The surface this nanobody covers is a patch of beta strands, neighboring loops and a short helical turn on a bacterial Ig-like domain-containing protein. Nothing here is measured: the structures, and every effect on binding, come from computational prediction.

Target sequence: MVISIKRGDKFPVTFTVNHDLASATTRLIVRHLTRDGVFAQLAHTVTDAATGQVRYNLDGTWAIGKHYIELEITQAGEIRTAPSVDQFVIRIVEDLDTH

Starting nanobody: QVQLVESGGGLVQAGDSLRLSCAASGRTFSNYMMGWFRQALGKEREFVAVITRSGGRAYYTDSVKGRFTISRDNAKNTVYLQMNSLKPEDTAVYYCARNNGFIINGYSPPDSYDYWGQGTQVTVSS

The two are predicted to dock like this:
């Protein structure tokens, strides 16, 4: 799953998961420009726990390329990753083609 | 295994309304977000709308915003698409689908859906 964003853009990225996030702990994890490598944690907000909505404010500093994102959900002692099979990808682009 | 059955399609004139229904089998309907897609002849399947598990949030493709409304009744295992102010460009086979993935900025690609209905034809004449 890939979304494309122009370099330098600052705006919220919202995503909704198939989970009620009440009483959950969430970690938003990014691996910049590679699937394998050092990850960072992103500051994020659970904006609607009942519907599973989370928001990250893109700060405009990410380099051109693919950034691999996962939400780790800890709930009732169990850890789940969303998405479970394919990572969510933010692609930073320079031109006007956002497809 | 889940089965999804769409109904309510037909031939109408521009400006008319239709309401599509999608009946889901099984006990787990309320655990899944649900979506509508459409496919016009010779075109790729297009996202139309998606609704959260509880029905608390819904998202639409830009071309149907303000005209179409997705809703659900979890007690009846049914999702609906109310289509108002229909245009010839809305002519397509409409598919109901069960989401098992993500919604991102109001969008969810076909790869996020694990079960699909067989579709119902909507034809809008000028």
């Amino acid at each position: 799953m890939v979304i494309s964003i122009k370099r330098g853009d600052k705006f919220p990225v919202t995503f909704t998961v198939n989970h009620d996030l009440a009483s959950a702990t969430t970690r938003l994890i990014v691996r910049h420009l590679t699937r394998d490598g050092v990850f960072a944690q992103l500051a994020h907000t659970v904006t609607d726990a009942a519907t599973g909505q989370v928001r990250y404010n893109l700060d405009g500093t990410w380099a051109i390329g693919k950034h691999y994102i996962e939400l780790e959900i800890t709930q009732a002692g169990e850890i789940r990753t969303a998405p479970s099979v394919d990572q969510f990808v933010i692609r930073i682009v320079e031109d006007l083609d956002t497809h | 295994q889940v089965q999804l059955v769409e109904s309510g399609g037909g031939l109408v004139q521009a400006g008319d309304s239709l309401r599509l229904s999608c009946a889901a089998s099984g006990r787990t309907f309320s655990n899944y977000m649900m979506g509508w897609f459409r496919q016009a002849l010779g075109k790729e399947r297009e996202f139309v709308a998606v609704i959260t598990r509880s029905g608390g949030r819904a998202y639409y493709t830009d071309s149907v915003k303000g005209r179409f409304t997705i809703s659900r009744d979890n007690a009846k295992n049914t999702v609906y698409l109310q289509m108002n102010s229909l245009k010839p460009e809305d002519t397509a086979v409409y598919y109901c689908a069960r989401n098992n993935g993500f919604i991102i900025n109001g969008y969810s690609p076909p790869d996020s859906y694990d079960y699909w209905g067989q579709g119902t034809q909507v034809t809008v004449s000028s």

Numbering is sequential along each chain, with no antibody scheme applied. At the start, the binder's CDR3 runs along the target strand containing Thr14 and Thr16, CDR1 meets target Thr16 to Asn18, and CDR2 lies by target Thr51. Each trial mutates the current lead, the best design so far, and is compared with it.

The first trial is S54V, at a CDR2 serine that only grazes target Thr51. The modeled interaction keeps about the strength of the current lead, which stays. Valine merely brushes target Ala50 and Thr51, probably too little contact to matter, although some contacts shift elsewhere.

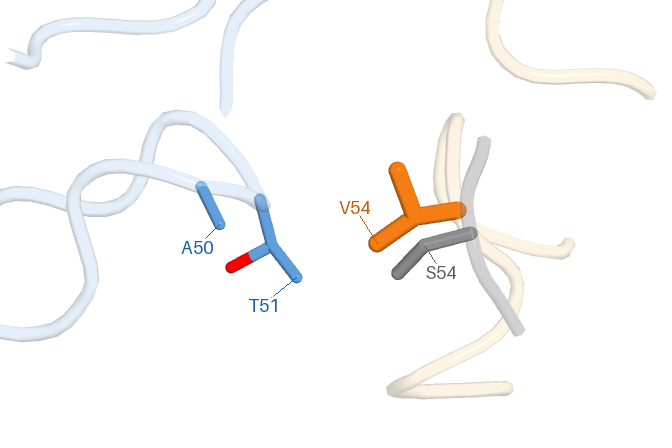
S54V beside target Ala50 and Thr51, with the old side chain in gray, the new one in orange and target residues in blue. The close-ups each come from a single predicted structure, whose polar contacts are dashed; the text goes by what most predictions agree on, which may be fewer bonds.

Next comes Y32L+T52L+R53T. In CDR1, Tyr32 has only a glancing contact with target Asn18, while in CDR2, Thr52 rests on target Thr51 and Arg53 on target Asn18. What follows for predicted binding is severe impairment, so the set is dropped. The binder can no longer be placed reliably, and no one mutation can be blamed.

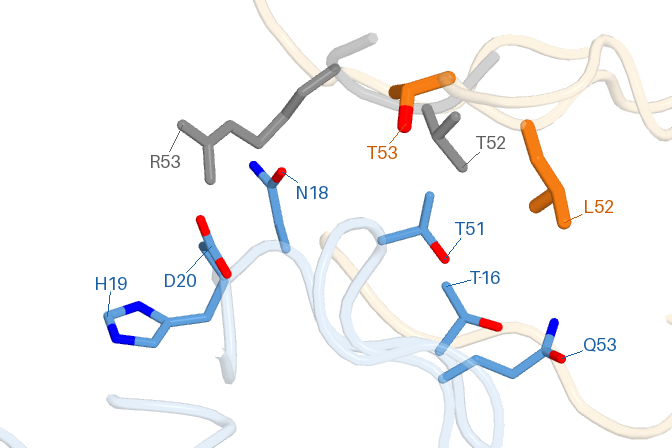
T52L and R53T near target Thr16, Asn18, Thr51 and Gln53.

Y32F+M33Y+R57N combines another change at Tyr32 with two at closer contacts. Met33 in CDR1 lies against target Thr16, Val17 and Asn18, its backbone hydrogen bonding to Asn18. Arg57 in CDR2 touches target Thr51 and Gln53 and forms a salt bridge with target Asp48. Compared with the current lead, the combination is predicted to reduce affinity sharply and is discarded. No dependable pose emerges to separate the effects.

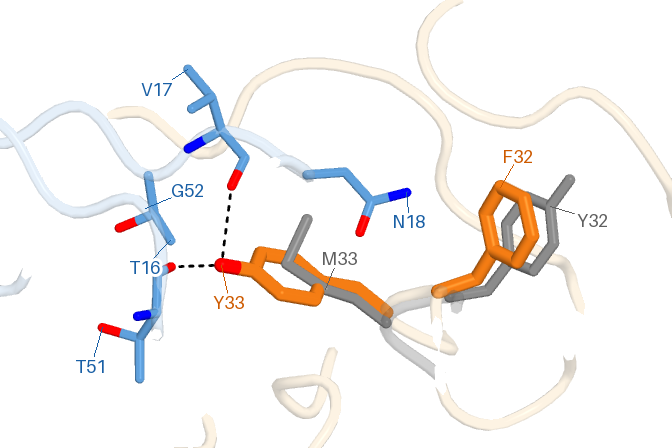
M33Y and Y32F near target Thr16, Val17 and Asn18.

R57Q+G101A+F102Y also gives up that salt bridge. In CDR3, Gly101 skims target Thr16 to Asn18, and Phe102 nestles among target Met1, Phe15, Val17, Ala82, Pro83 and Phe88. Modeling suggests that the binder gains affinity, and this becomes the current lead. Gln57 hydrogen bonds to target Gln53, Ala101 makes a backbone-to-backbone hydrogen bond with target Asn18, and Tyr102 settles on target Ala82 and Pro83. Elsewhere, binder Arg53 reaches the backbone of target Ala50, binder Tyr107 meets target Met1, and a few packing contacts go, including that of binder Thr52 with target Thr51. Alanine may steady the loop by restricting its backbone, but the credit belongs to the set.

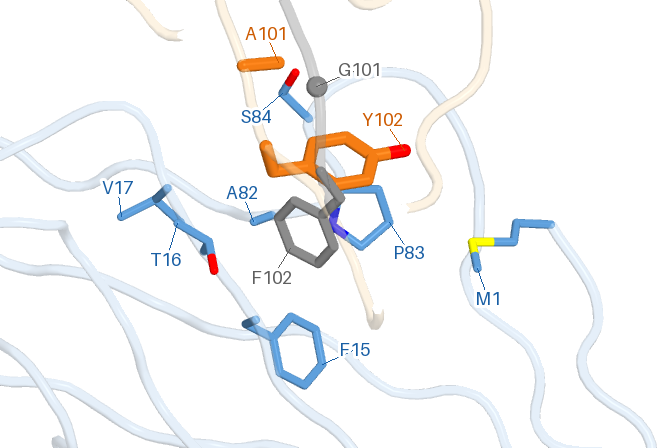
F102Y and G101A among target Met1, Phe15, Val17, Ala82 and Pro83.

S112N alters a CDR3 serine with no persistent target contact. In the modeled complex, the variant binds more favorably than the current lead and replaces it. Asn112 has no lasting hold on the target either, so the contacts do not explain the gain.

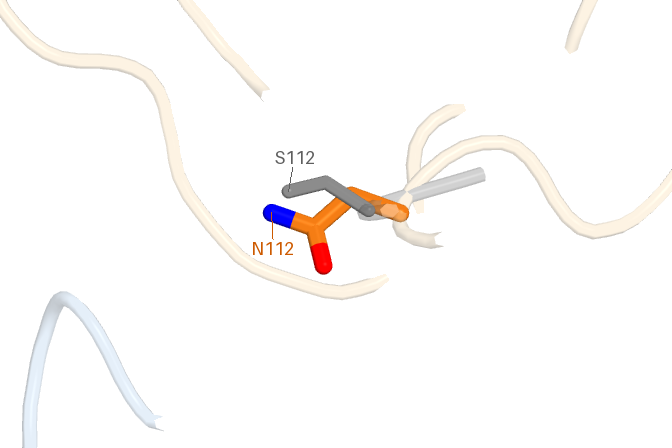
S112N, with no target residue close enough to be drawn.

I103A shortens a CDR3 side chain that leans on target Thr16 while the two backbones hydrogen bond. In silico, this should lower affinity, so isoleucine stays. The backbone bond survives but the packing disappears, suggesting that the side chain contributes something of its own.

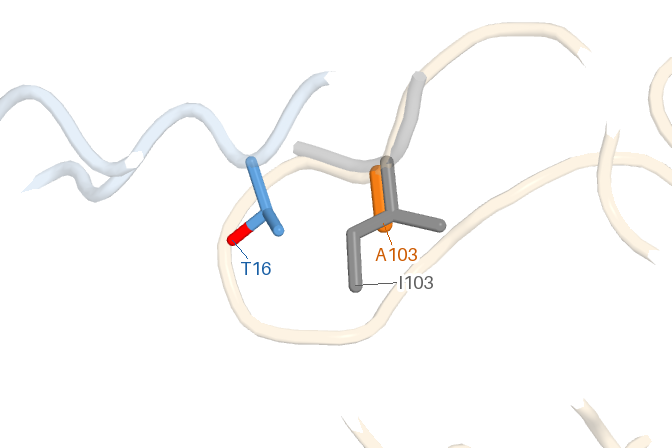
I103A next to target Thr16.

In Q57S+A101H+I104F, the binder's Gln57 starts out bonded to target Gln53, Ala101 is paired with the backbone of target Asn18, and Ile104 in CDR3 sits against target Phe15 and Phe88. The predicted interaction loses much of its strength, and the current lead stands. Its placement on the target becomes uncertain. Two larger rings could crowd CDR3, though neither is tested alone.

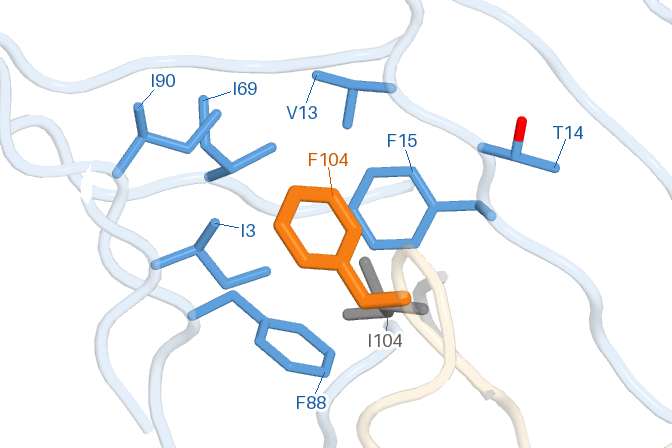
I104F near target Ile3, Val13, Phe15 and Phe88.

M33Y now comes by itself, replacing the methionine that lies over target Thr16 and Val17 and bonds to target Asn18 through its backbone. The expected result is a heavy impairment of binding, and methionine is kept. The model finds no convincing arrangement, perhaps because a rigid ring cannot follow the surface as a flexible chain does. This mutation could be enough to account for the result of Y32F+M33Y+R57N.

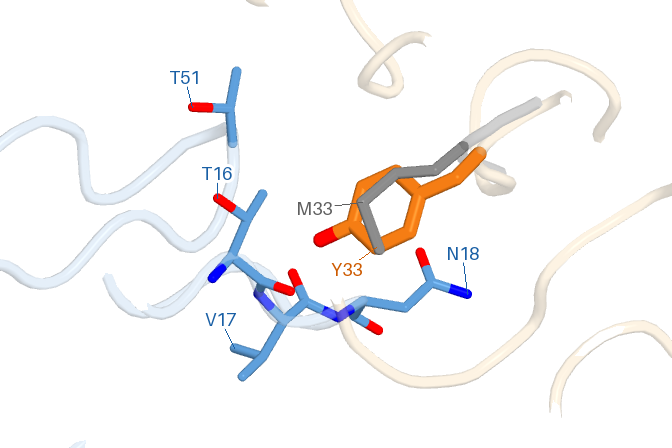
M33Y beside target Thr16, Val17, Asn18 and Thr51.

R53L removes a binder arginine that touches target Asn18 and Thr51 and hydrogen bonds to the backbone of target Ala50. It is predicted to reduce affinity greatly and is not adopted. There is no trustworthy pose, but leucine is shorter and has no side-chain donor for a backbone carbonyl, which plausibly explains the loss.

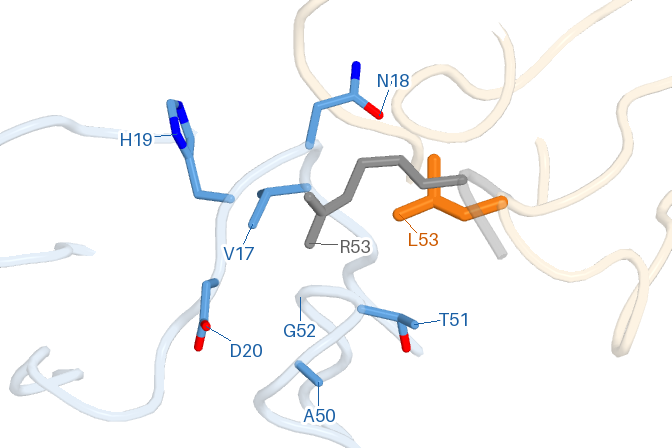
R53L near target Asn18, His19, Ala50 and Thr51.

I103V trims a single carbon from the isoleucine resting on target Thr16. The model has the binder losing affinity, leaving the current lead unchanged. Like alanine, valine retains the backbone bond without the packing, so isoleucine's extra reach seems to matter.

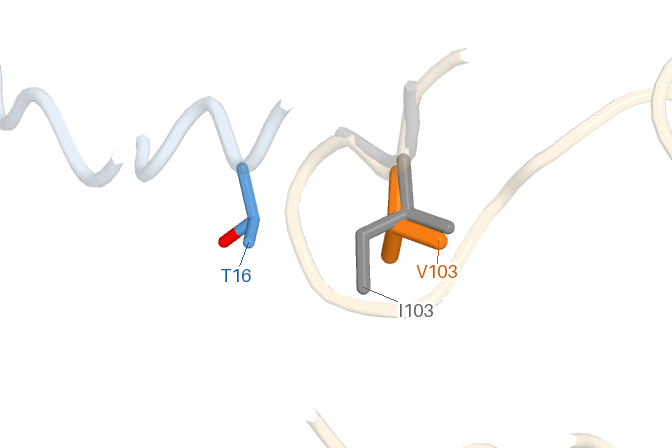
I103V next to target Thr16.

N99G strips the side chain from a CDR3 residue whose backbone hydrogen bonds to target Asn18. The variant is modeled to bind far less favorably and is set aside, with no clear docking position. Glycine could in principle make the same bond, so the likelier cause is a looser loop or lost internal support.

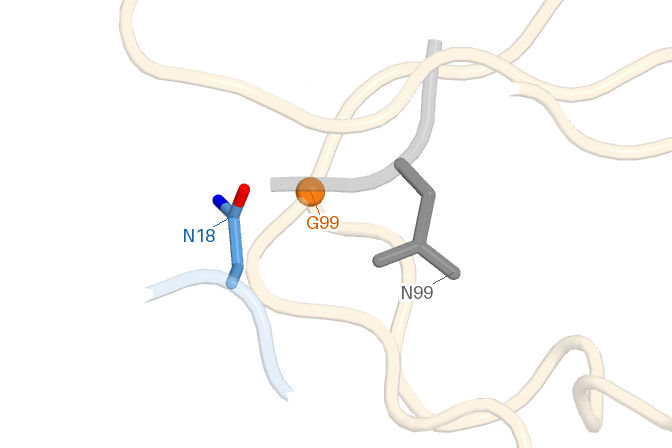
N99G beside target Asn18.

T52I changes a CDR2 threonine that, in the current lead, makes only faint contact with target Thr16. By computation it should raise affinity, and it is carried forward. Ile52 fits against both target Thr16 and Thr51, while binder Gln57 loses its bond to target Gln53. Isoleucine keeps threonine's branching but is longer and nonpolar, which probably suits the methyl groups of those target threonines.

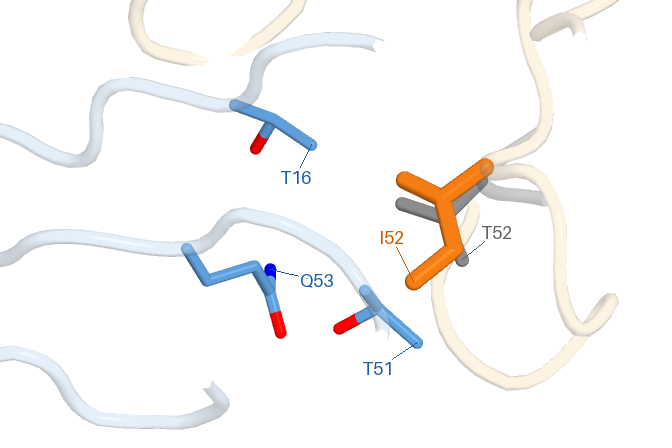
T52I among target Thr16, Thr51 and Gln53.

N105F replaces a CDR3 asparagine whose side chain hydrogen bonds to the backbone of target Pro12 and Thr14, and whose own backbone also pairs with Thr14. The computed interaction is much weaker than the current lead's, so asparagine remains. The complex is too uncertain to inspect, but a phenyl ring cannot make those side-chain bonds and may obstruct the strand pairing.

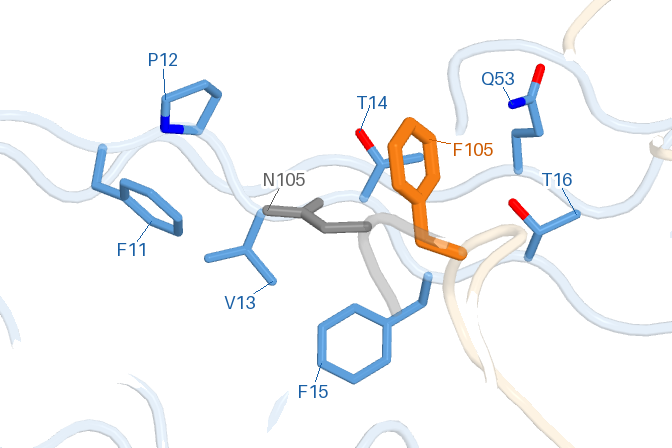
N105F laid onto the earlier design's pose, near target Pro12, Val13 and Thr14.

I52S+N100S+N105Q changes that same asparagine, the isoleucine lying on target Thr16 and Thr51, and Asn100 in CDR3, which just brushes target Asn18. Predicted binding is badly impaired, and none of it is kept. Without a reliable pose the cause stays open: serine is likely too small for the packing at 52, and glutamine may be too long for the bonds at 105.

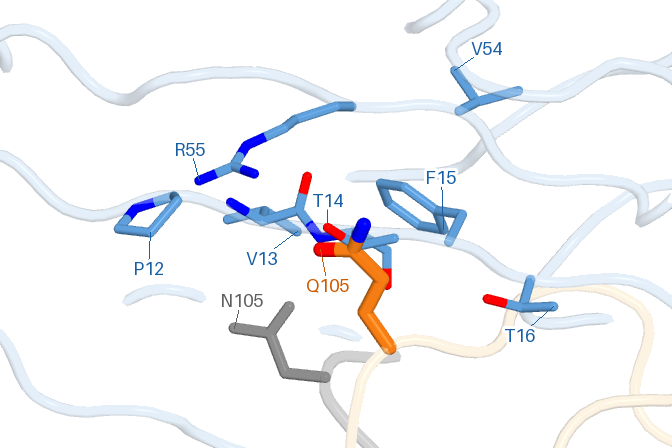
N105Q laid onto the earlier design's pose, near target Pro12, Thr14 and Thr16.

N100S alone isolates the residue with that light touch on target Asn18. It is predicted to roughly preserve affinity, and the current lead is retained. Serine is just as peripheral, which points to I52S, N105Q or both as the source of the preceding loss.

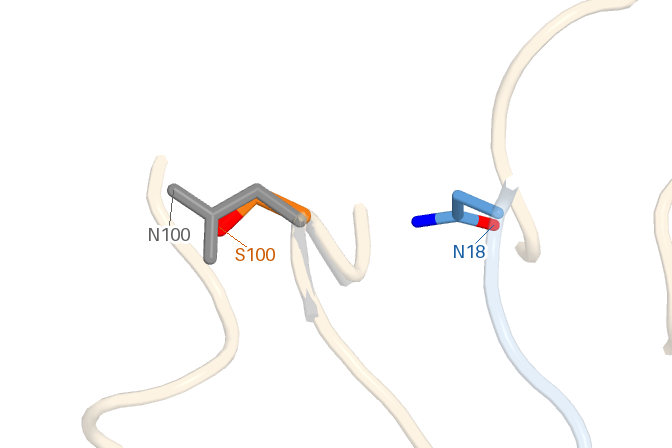
N100S beside target Asn18.

M33Q puts a polar chain of similar length in place of the methionine covering target Thr16 to Asn18. Modeling indicates that the binder loses affinity, so the mutation is dropped. Gln33 hydrogen bonds to the backbone of target Val17 but gives up methionine's packing and its backbone bond to target Asn18. Binder Asn100 takes over from Asn99 in bonding to that asparagine, among other shifts. Taken with tyrosine, this suggests the site prefers a side chain both flexible and nonpolar.

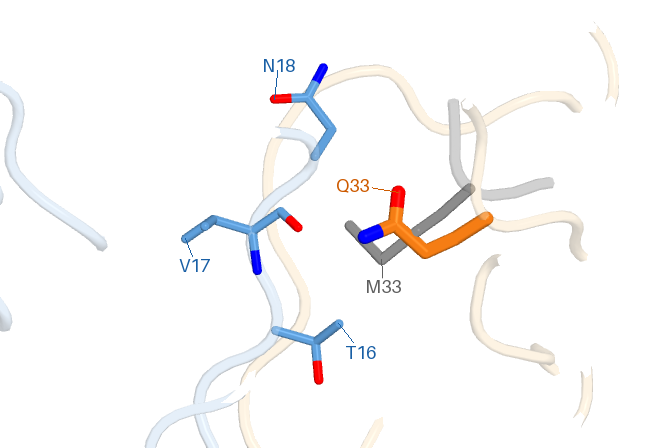
M33Q against target Thr16, Val17 and Asn18.

R53F swaps the arginine for an aromatic ring. In the current lead, binder Arg53 lies along target Asn18 and Thr51 and bonds to the backbone of both target His19 and Ala50. The modeled variant binds far less favorably and is not taken up. Phe53 still meets target Thr51, but arginine's hydrogen bonds vanish, as do those from binder Met33 and Asn99 to target Asn18. New packing by binder Tyr32 and Tyr102 apparently cannot compensate for the disturbed polar network.

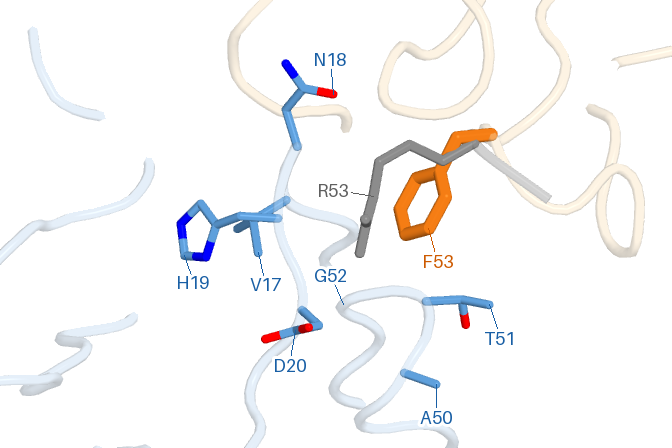
R53F near target Asn18, His19, Ala50 and Thr51.

R53P replaces the same arginine, and its links to target His19 and Ala50, with a ring that constrains the backbone. In silico, affinity should fall steeply, so the current lead holds. No credible binding mode appears. Proline cannot supply those bonds and may also bend CDR2.

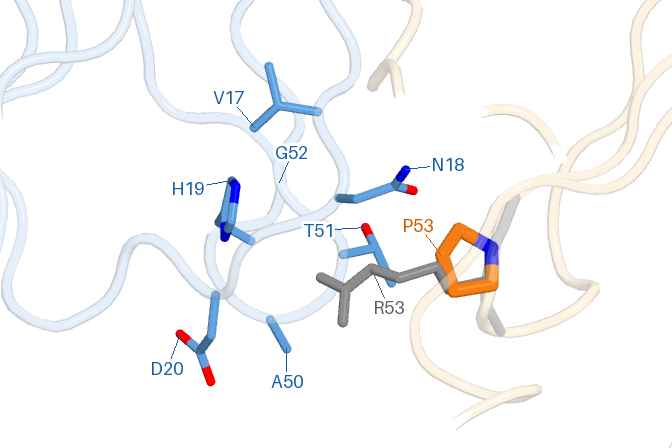
R53P laid onto the earlier design's pose, near target Asn18, His19, Ala50 and Thr51.

R53L is tried again, now with Ile52 next door and the arginine bridging target His19 and Ala50. The predicted interaction loses a great deal of strength, and arginine stays. This time a pose is available, with leucine scarcely reaching target Val17 and Asn18. Every replacement tried here lacks arginine's long reach to the target backbone, the likely common cause.

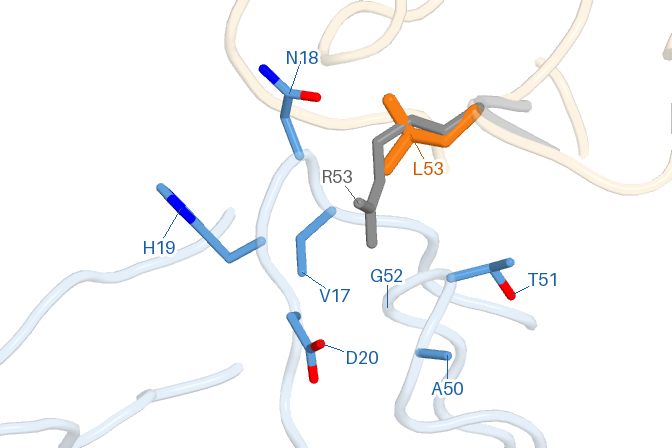
R53L near target Val17, Asn18, His19 and Ala50.

The best design overall carries T52I+R57Q+G101A+F102Y+S112N. It is predicted to bind far better than the starting nanobody, although confidence in its interface is only moderate.

Final nanobody: QVQLVESGGGLVQAGDSLRLSCAASGRTFSNYMMGWFRQALGKEREFVAVIIRSGGQAYYTDSVKGRFTISRDNAKNTVYLQMNSLKPEDTAVYYCARNNAYIINGYSPPDNYDYWGQGTQVTVSS

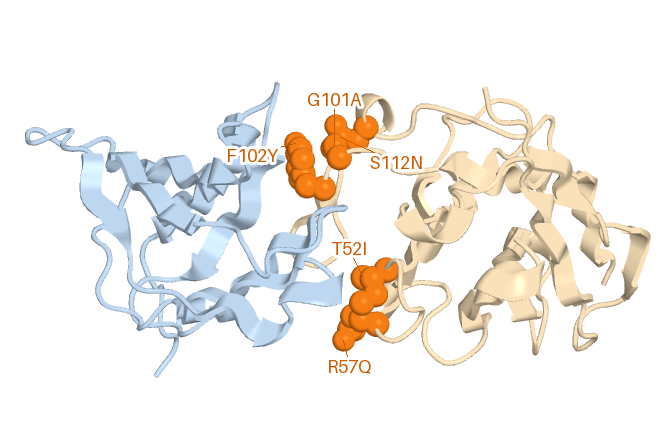
The whole final complex, with the target in pale blue, the binder in pale orange and the side chains that differ from the start as orange spheres.

For this target, the predictions favor a binder that satisfies exposed backbone groups and packs closely beside them. The polar anchors are arginine at binder position 53, reaching the backbone of target His19 and Ala50, and asparagine at 105, bonding to that of target Pro12 and Thr14. Backbone bonds from binder Met33, Asn99 and Ala101 converge on target Asn18. Around target Thr16, the preference is for nonpolar side chains of the right shape: flexible methionine at 33 and isoleucine at 52 and 103.

Binder Tyr102 on target Ala82 and Pro83, and Ile104 on target Met1, Phe15 and Phe88, complete the patch, though neither position is varied alone. The same caution applies to Gln57 and Ala101, and the benefit of Asn112 is unexplained. Binder positions 54 and 100 tolerate the small changes tried. The predictions argue against leucine, phenylalanine or proline at 53, phenylalanine at 105, tyrosine or glutamine at 33, glycine at 99, and anything shorter than isoleucine at 103.